Student: The target is a bacterial muconolactone isomerase domain-containing protein.

Target sequence: MRKFLLVVVLLAGWGSVHSQTPMKPTCVLVSLTVKPEMRSKVAPVMQQEVTDTVQAYLDGKILQWYSRADGTGVVFLLNATSVEDAKGIMGALPLDKAGLVDLQFTPLAPLQPLKRLLGPKQ

Starting minibinder: SPEEAEAGSPFGMFNFLFREYSKAELRKIMSSPEGRKWLADVINSYMKAYLKGEKVSPKEVAELHLQ

Predicted starting complex, target first:
Amino acid sequence: MRKFLLVVVLLAGWGSVHSQTPMKPTCVLVSLTVKPEMRSKVAPVMQQEVTDTVQAYLDGKILQWYSRADGTGVVFLLNATSVEDAKGIMGALPLDKAGLVDLQFTPLAPLQPLKRLLGPKQ
Amino acid sequence: SPEEAEAGSPFGMFNFLFREYSKAELRKIMSSPEGRKWLADVINSYMKAYLKGEKVSPKEVAELHLQ
Repeated sequence: MRKFLLVVVLLAGWGSVHSQTPMKPTCVLVSLTVKPEMRSKVAPVMQQEVTDTVQAYLDGKILQWYSRADGTGVVFLLNATSVEDAKGIMGALPLDKAGLVDLQFTPLAPLQPLKRLLGPKQ
Repeated sequence: SPEEAEAGSPFGMFNFLFREYSKAELRKIMSSPEGRKWLADVINSYMKAYLKGEKVSPKEVAELHLQ
């Protein structure tokens, strides 16, 4: 049996699926979860957090914001074209500076036939 | 309901503000000392209730601070 050839074929098939480099995003989805052990520390930060987040929204850095329906946190849609830029936007906010939250970044590109899934762009 | 989910979240007031206020209204609030004070007062009042484990309506808190 030629198991060595199967390994080469699998690697070649793997490489033809898609680039490991992400497509250039048009926005970045950020999932923010308050660390459970930090919940008691959130309240003193929230005035400045909300104020700075409203300002970021007015400045066009935050496009939309949603609470997750299960109550575990919030989701931001950021006007950013890279995860690095999105990290910069979030890193200016007090909750992230204070280490009170976990962040997950999902770069997004438009789903052209179904643009309504991403909300209106412009 | 969205209002019930809001009341149990530390982000409830912020979620209420984004849902109920247009961008132009938020800009007007942020542009004056009175608007910024109102914003601070409603956030702090909401967070005080949140810390006590009370489920309060962000809308009712915001209305109590109108002057």

Tutor: All structures and outcomes here are computed predictions, with nothing measured.

Student: What does L17P/M30E/L39K do? Binder M30 rests on target V54 and L58, while L17 and L39 graze target V50 and T51, respectively.

Tutor: Computed binding drops sharply, and the model cannot place the binder reliably. Proline may disrupt helix 2, and the new charges may suit this largely nonpolar surface poorly.

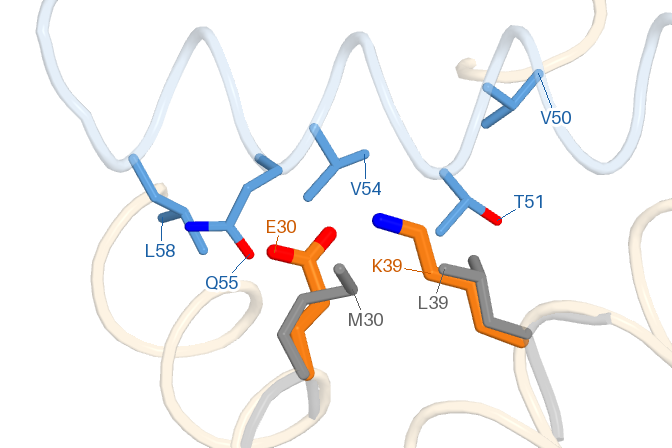
M30E and L39K overlaid on the earlier pose near target T51, V54 and L58, with old side chains gray, new ones orange and target residues blue. These views use one predicted model apiece and draw its polar contacts as dashes; the text counts only contacts that most of the models share.

Student: And N15Q/L39M/I43H? Binder N15 hydrogen-bonds to target S67, L39 grazes T51, and I43 lies against M46, Q47 and V50.

Tutor: Predicted binding is about level, so the start remains the current lead. Q15 keeps the bond, M39 meets T51, and H43 trades V50 for a bond to Q47's backbone. Gains and losses may cancel.

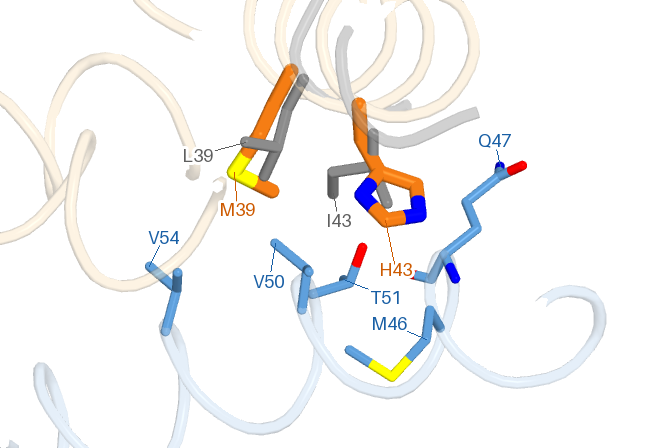
I43H and L39M beside target M46, Q47, V50 and T51.

Student: What about A40N/L51T, in binder helix 4? A40 touches target Q47, and L51 touches target A43.

Tutor: A predicted gain makes this the current lead. N40 hydrogen-bonds to target Q47 and T51, while the new threonine hardly reaches A43. Either substitution could be responsible.

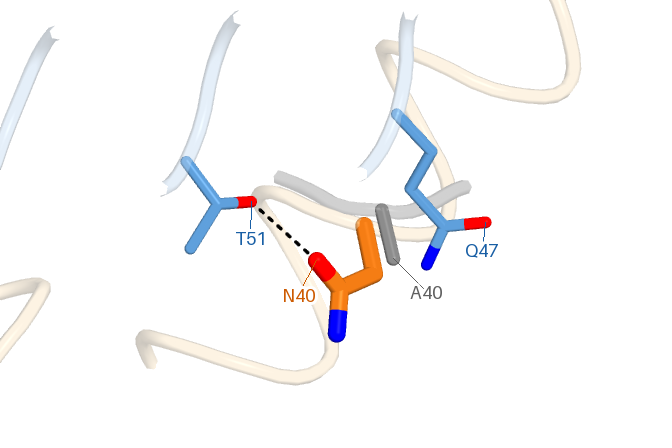
A40N beside target Q47 and T51.

Student: How does F18R fare? That helix 2 phenylalanine lies against target Y57 and W65.

Tutor: Computed binding goes up, and the variant becomes the current lead. R18 rests along target W65 and Y66 and hydrogen-bonds to W65's backbone. Arginine probably fits because its long stem packs while its tip donates a bond.

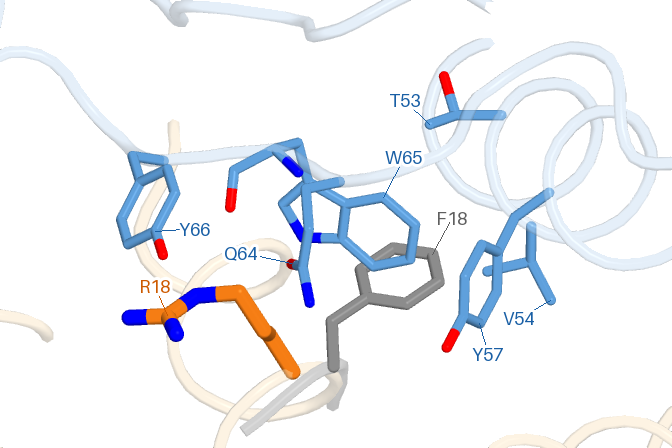
F18R beside target Y57, W65 and Y66.

Student: What about R18L/N40H/N44Q? Binder R18 holds target W65 and Y66; N40 and N44 touch target Q47, N44 with a hydrogen bond.

Tutor: It is less likely to bind, by the model. L18 touches target Y57 and W65 without the backbone bond, while H40 and Q44 still contact Q47. Losing arginine is a plausible cause, though it isn't isolated.

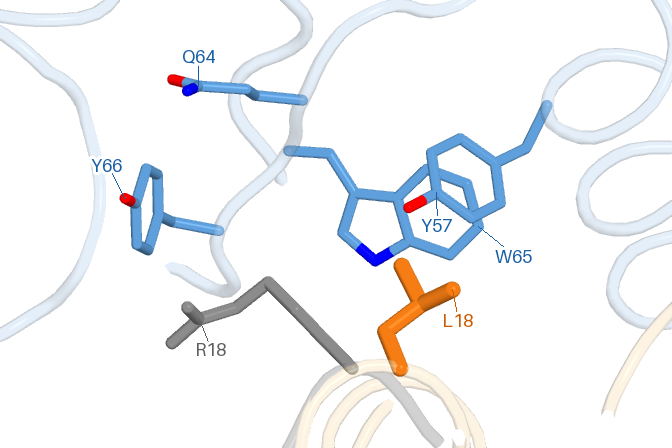
R18L beside target Y57, W65 and Y66.

Student: And N40A alone? In the current lead, binder N40 simply rests against target Q47.

Tutor: Computed binding hardly moves, and the current lead keeps N40. Alanine touches Q47 too, so the amide seems dispensable. That hints that L51T mattered in the earlier pair.

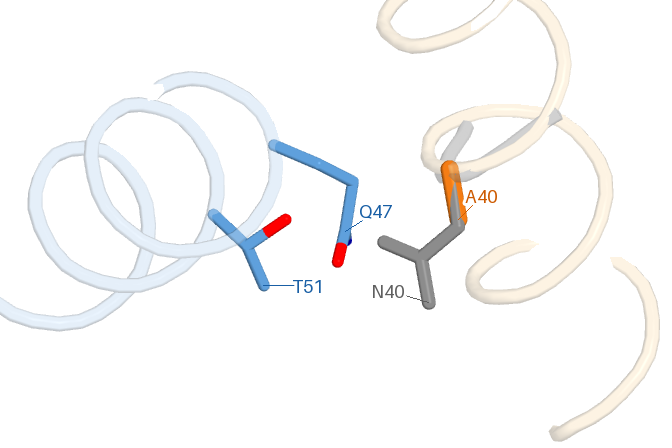
N40A beside target Q47 and T51.

Student: What of M13F/R18L, in binder helix 2? M13 contacts target V50, and R18 bonds to target W65's backbone.

Tutor: The result is a predicted loss. F13 only brushes V50, L18 again lacks the bond, and binder L26 loses target V54. Either substitution may contribute.

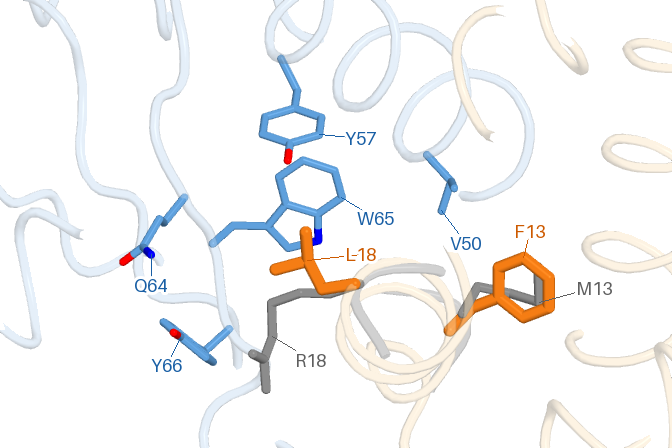
R18L and M13F beside target V50, Y57 and W65.

Student: And L17Y/R18G? Binder L17 skims target V50 and V54, while R18 lies along W65 and Y66.

Tutor: Computed binding falls steeply. Y17 settles against V50, but G18 scarcely reaches W65. Glycine removes the side chain that packed and bonded there, and may also loosen the helix.

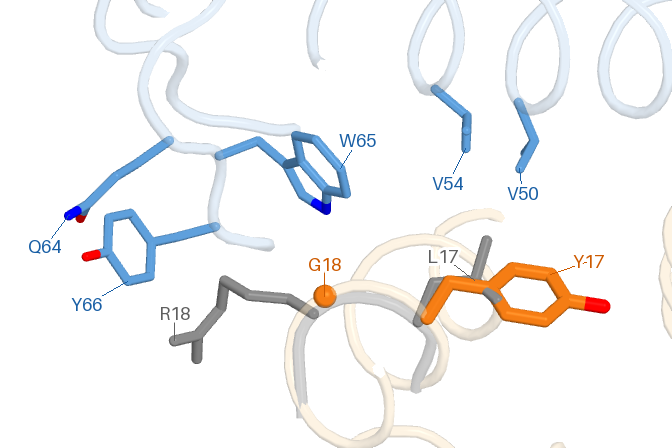
R18G and L17Y beside target V50, V54, W65 and Y66.

Student: What does I43Y do? This helix 4 isoleucine sits against target Q47 and V50.

Tutor: It brings a large predicted loss. Y43 keeps both contacts and adds target M46, but binder M47 loses M46 and binder L26 loses target V54. Although other contacts form, the bulky ring probably disturbs the fit around it.

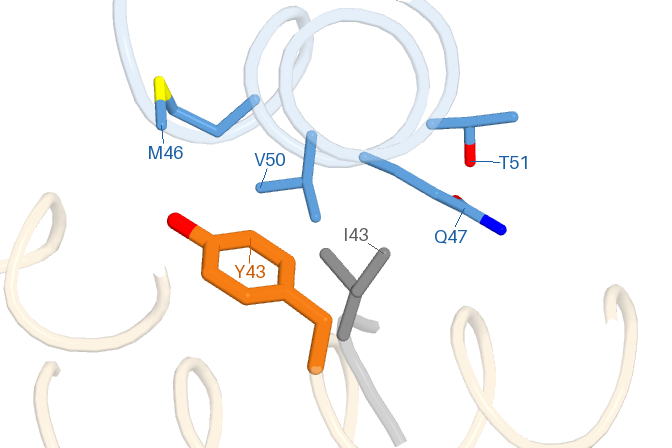
I43Y beside target M46, Q47 and V50.

Student: And M30R, in binder helix 3, where methionine covers target V54 and L58?

Tutor: Computed binding goes down. R30 retains both and hydrogen-bonds to target Q55, but binder L26 and N40 lose target V54 and Q47, respectively. The bond apparently cannot repay placing a charge on a hydrophobic patch.

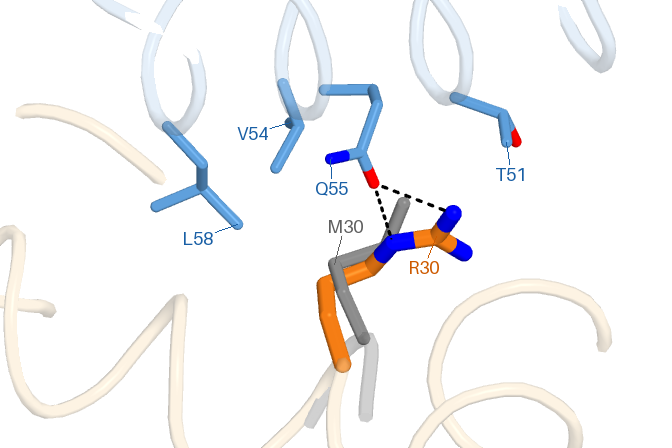
M30R beside target V54, Q55 and L58.

Student: How about K23M/N40Q? Binder K23 lies across target Y57 and L58 and bonds to Y57's backbone; N40 touches target Q47.

Tutor: The model rates this variant less likely to bind. M23 keeps only the packing against Y57, while Q40 still meets Q47. That points tentatively to position 23, since methionine cannot replace lysine's hydrogen bond.

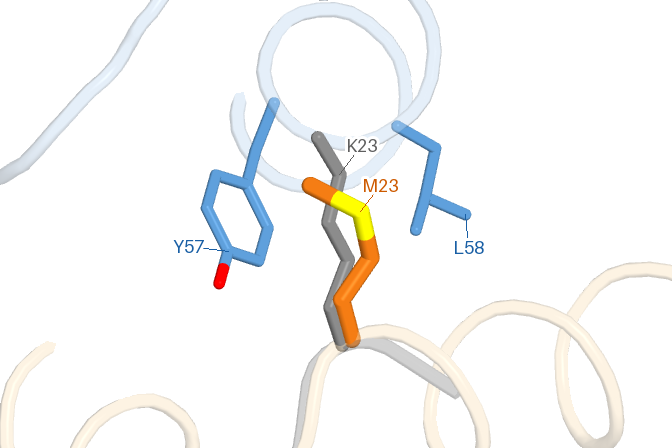
K23M beside target Y57 and L58.

Student: What about F14R/L26R/R36A? Binder F14 contacts target M46, E49, V50, T53, W65 and V74. Binder L26 touches target V54 and Y57, and R36 has no lasting partner.

Tutor: Predicted binding drops heavily, with no dependable placement to inspect. Putting arginines into two largely hydrophobic sites is the likely cause, since burying charge is costly.

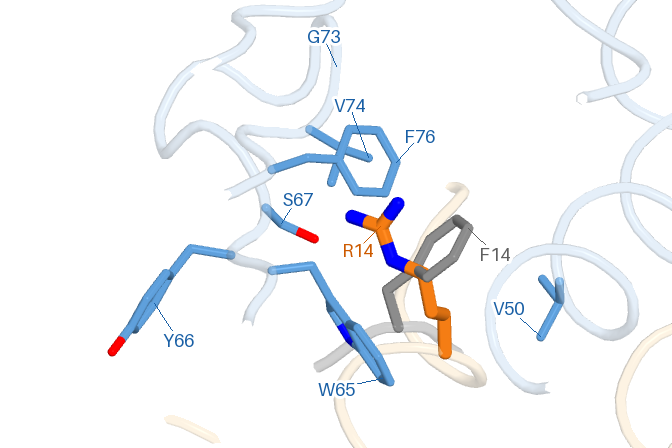
F14R overlaid on the earlier pose near target V50, W65 and V74.

Student: And S9N/N40A/L66Q? In the binder's loops, S9 grazes target G71 and L66 has no stable contact. N40 touches target Q47.

Tutor: Computed binding rises, making this the current lead. N9 bonds to target R68's backbone, A40 keeps Q47, and Q66 stays unengaged. Binder P10, R18 and M30 gain target G71, Q64 and Q55, respectively. N9 may anchor its loop, but no variant tests it alone.

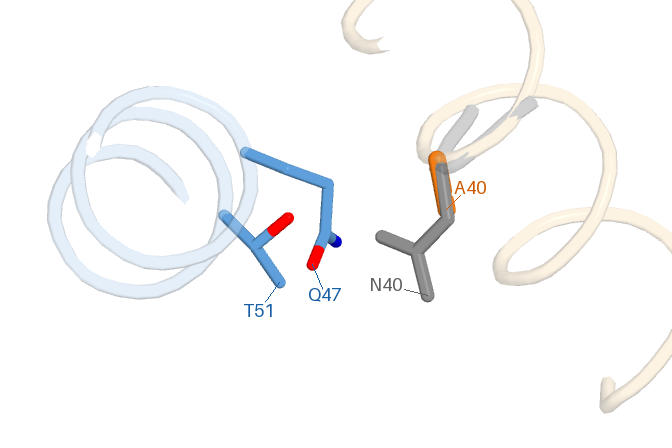
N40A beside target Q47 and T51.

Student: What does R18K do? Binder R18 now spans target Q64, W65 and Y66, bonding to W65's backbone.

Tutor: There is little predicted change, and the current lead keeps arginine. K18 lies against W65 and hydrogen-bonds to Q64, suggesting that another long, positively charged donor can serve.

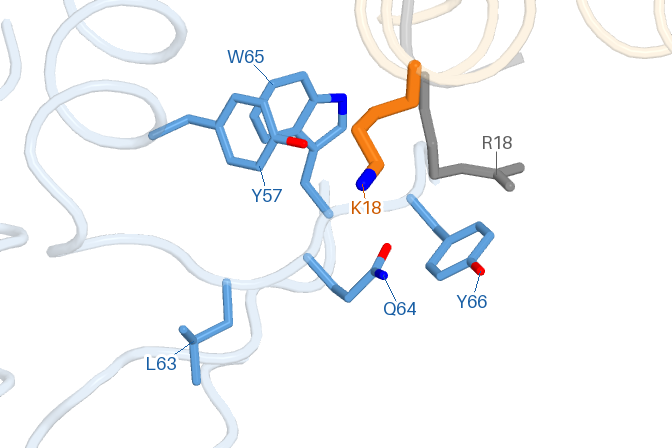
R18K beside target Q64, W65 and Y66.

Student: And I43K, where the binder's isoleucine meets target Q47 and V50?

Tutor: That variant is far less likely to bind, by the model. K43 keeps both, reaches target M46 and bonds to Q47, while contacts shift around binder positions 9 to 14. A charge beside nonpolar M46 and V50 probably costs more than the bond returns.

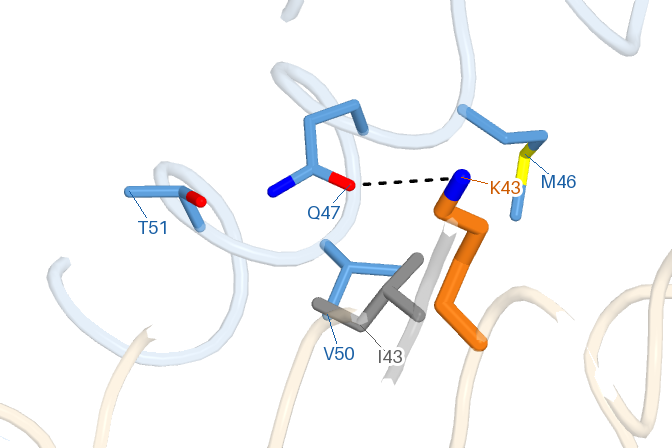
I43K beside target M46, Q47 and V50.

Student: What about P10N/R18L? Binder P10 rests on target G71, and R18 on Q64, W65 and Y66.

Tutor: The predicted loss is large. N10 only skims target V42 and M46, L18 keeps just W65, and binder N9 loses its bond to target R68. Removing proline may loosen the loop, compounding the loss of arginine.

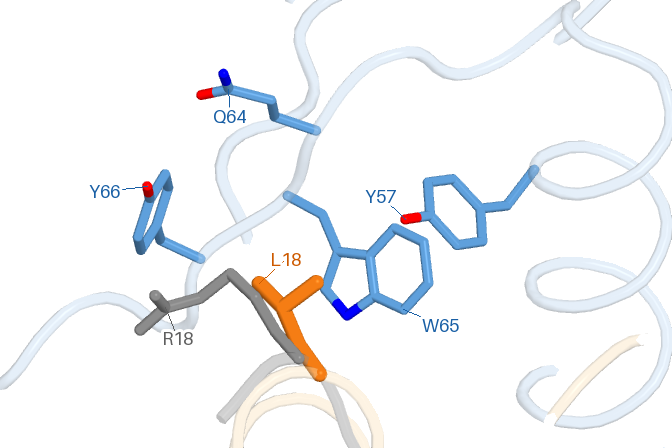
R18L beside target Q64, W65 and Y66.

Student: Which design comes out best overall?

Tutor: The one carrying S9N/F18R/L51T/L66Q, with position 40 back at alanine. Its computed binding is far above the start's, and its interface is modelled with confidence.

Final sequence: SPEEAEAGNPFGMFNFLRREYSKAELRKIMSSPEGRKWLADVINSYMKAYTKGEKVSPKEVAELHQQ

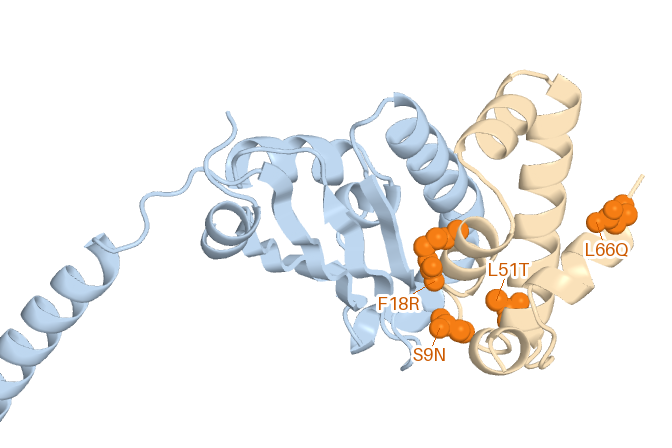
The final complex, with the target pale blue, the binder pale orange and side chains differing from the start as orange spheres.

Student: So what does this target want from a binder?

Tutor: The predictions favor a hydrophobic center. Binder F11 sits against target V34, M46, V74 and L95, and F14 against V50, T53 and W65. Binder L26 and M30 cover the target's V54, Y57 and L58 patch, while I43 meets target Q47 and V50, and M47 meets A43 and M46.

Around that center, they favor hydrogen bonds to the target's backbone, from binder N9, N15, R18, K23 and R27, though several of these contacts are never tested separately. Position 18 does best with arginine or lysine, and alanine is enough at 40.

They disfavor charge at binder positions 30 and 43, even with an added hydrogen bond, and tyrosine at 43. Less certainly, because those substitutions come in combinations, they argue against arginine at 14 or 26, proline or glycine within helix 2, leucine at 18, and giving up P10 or K23.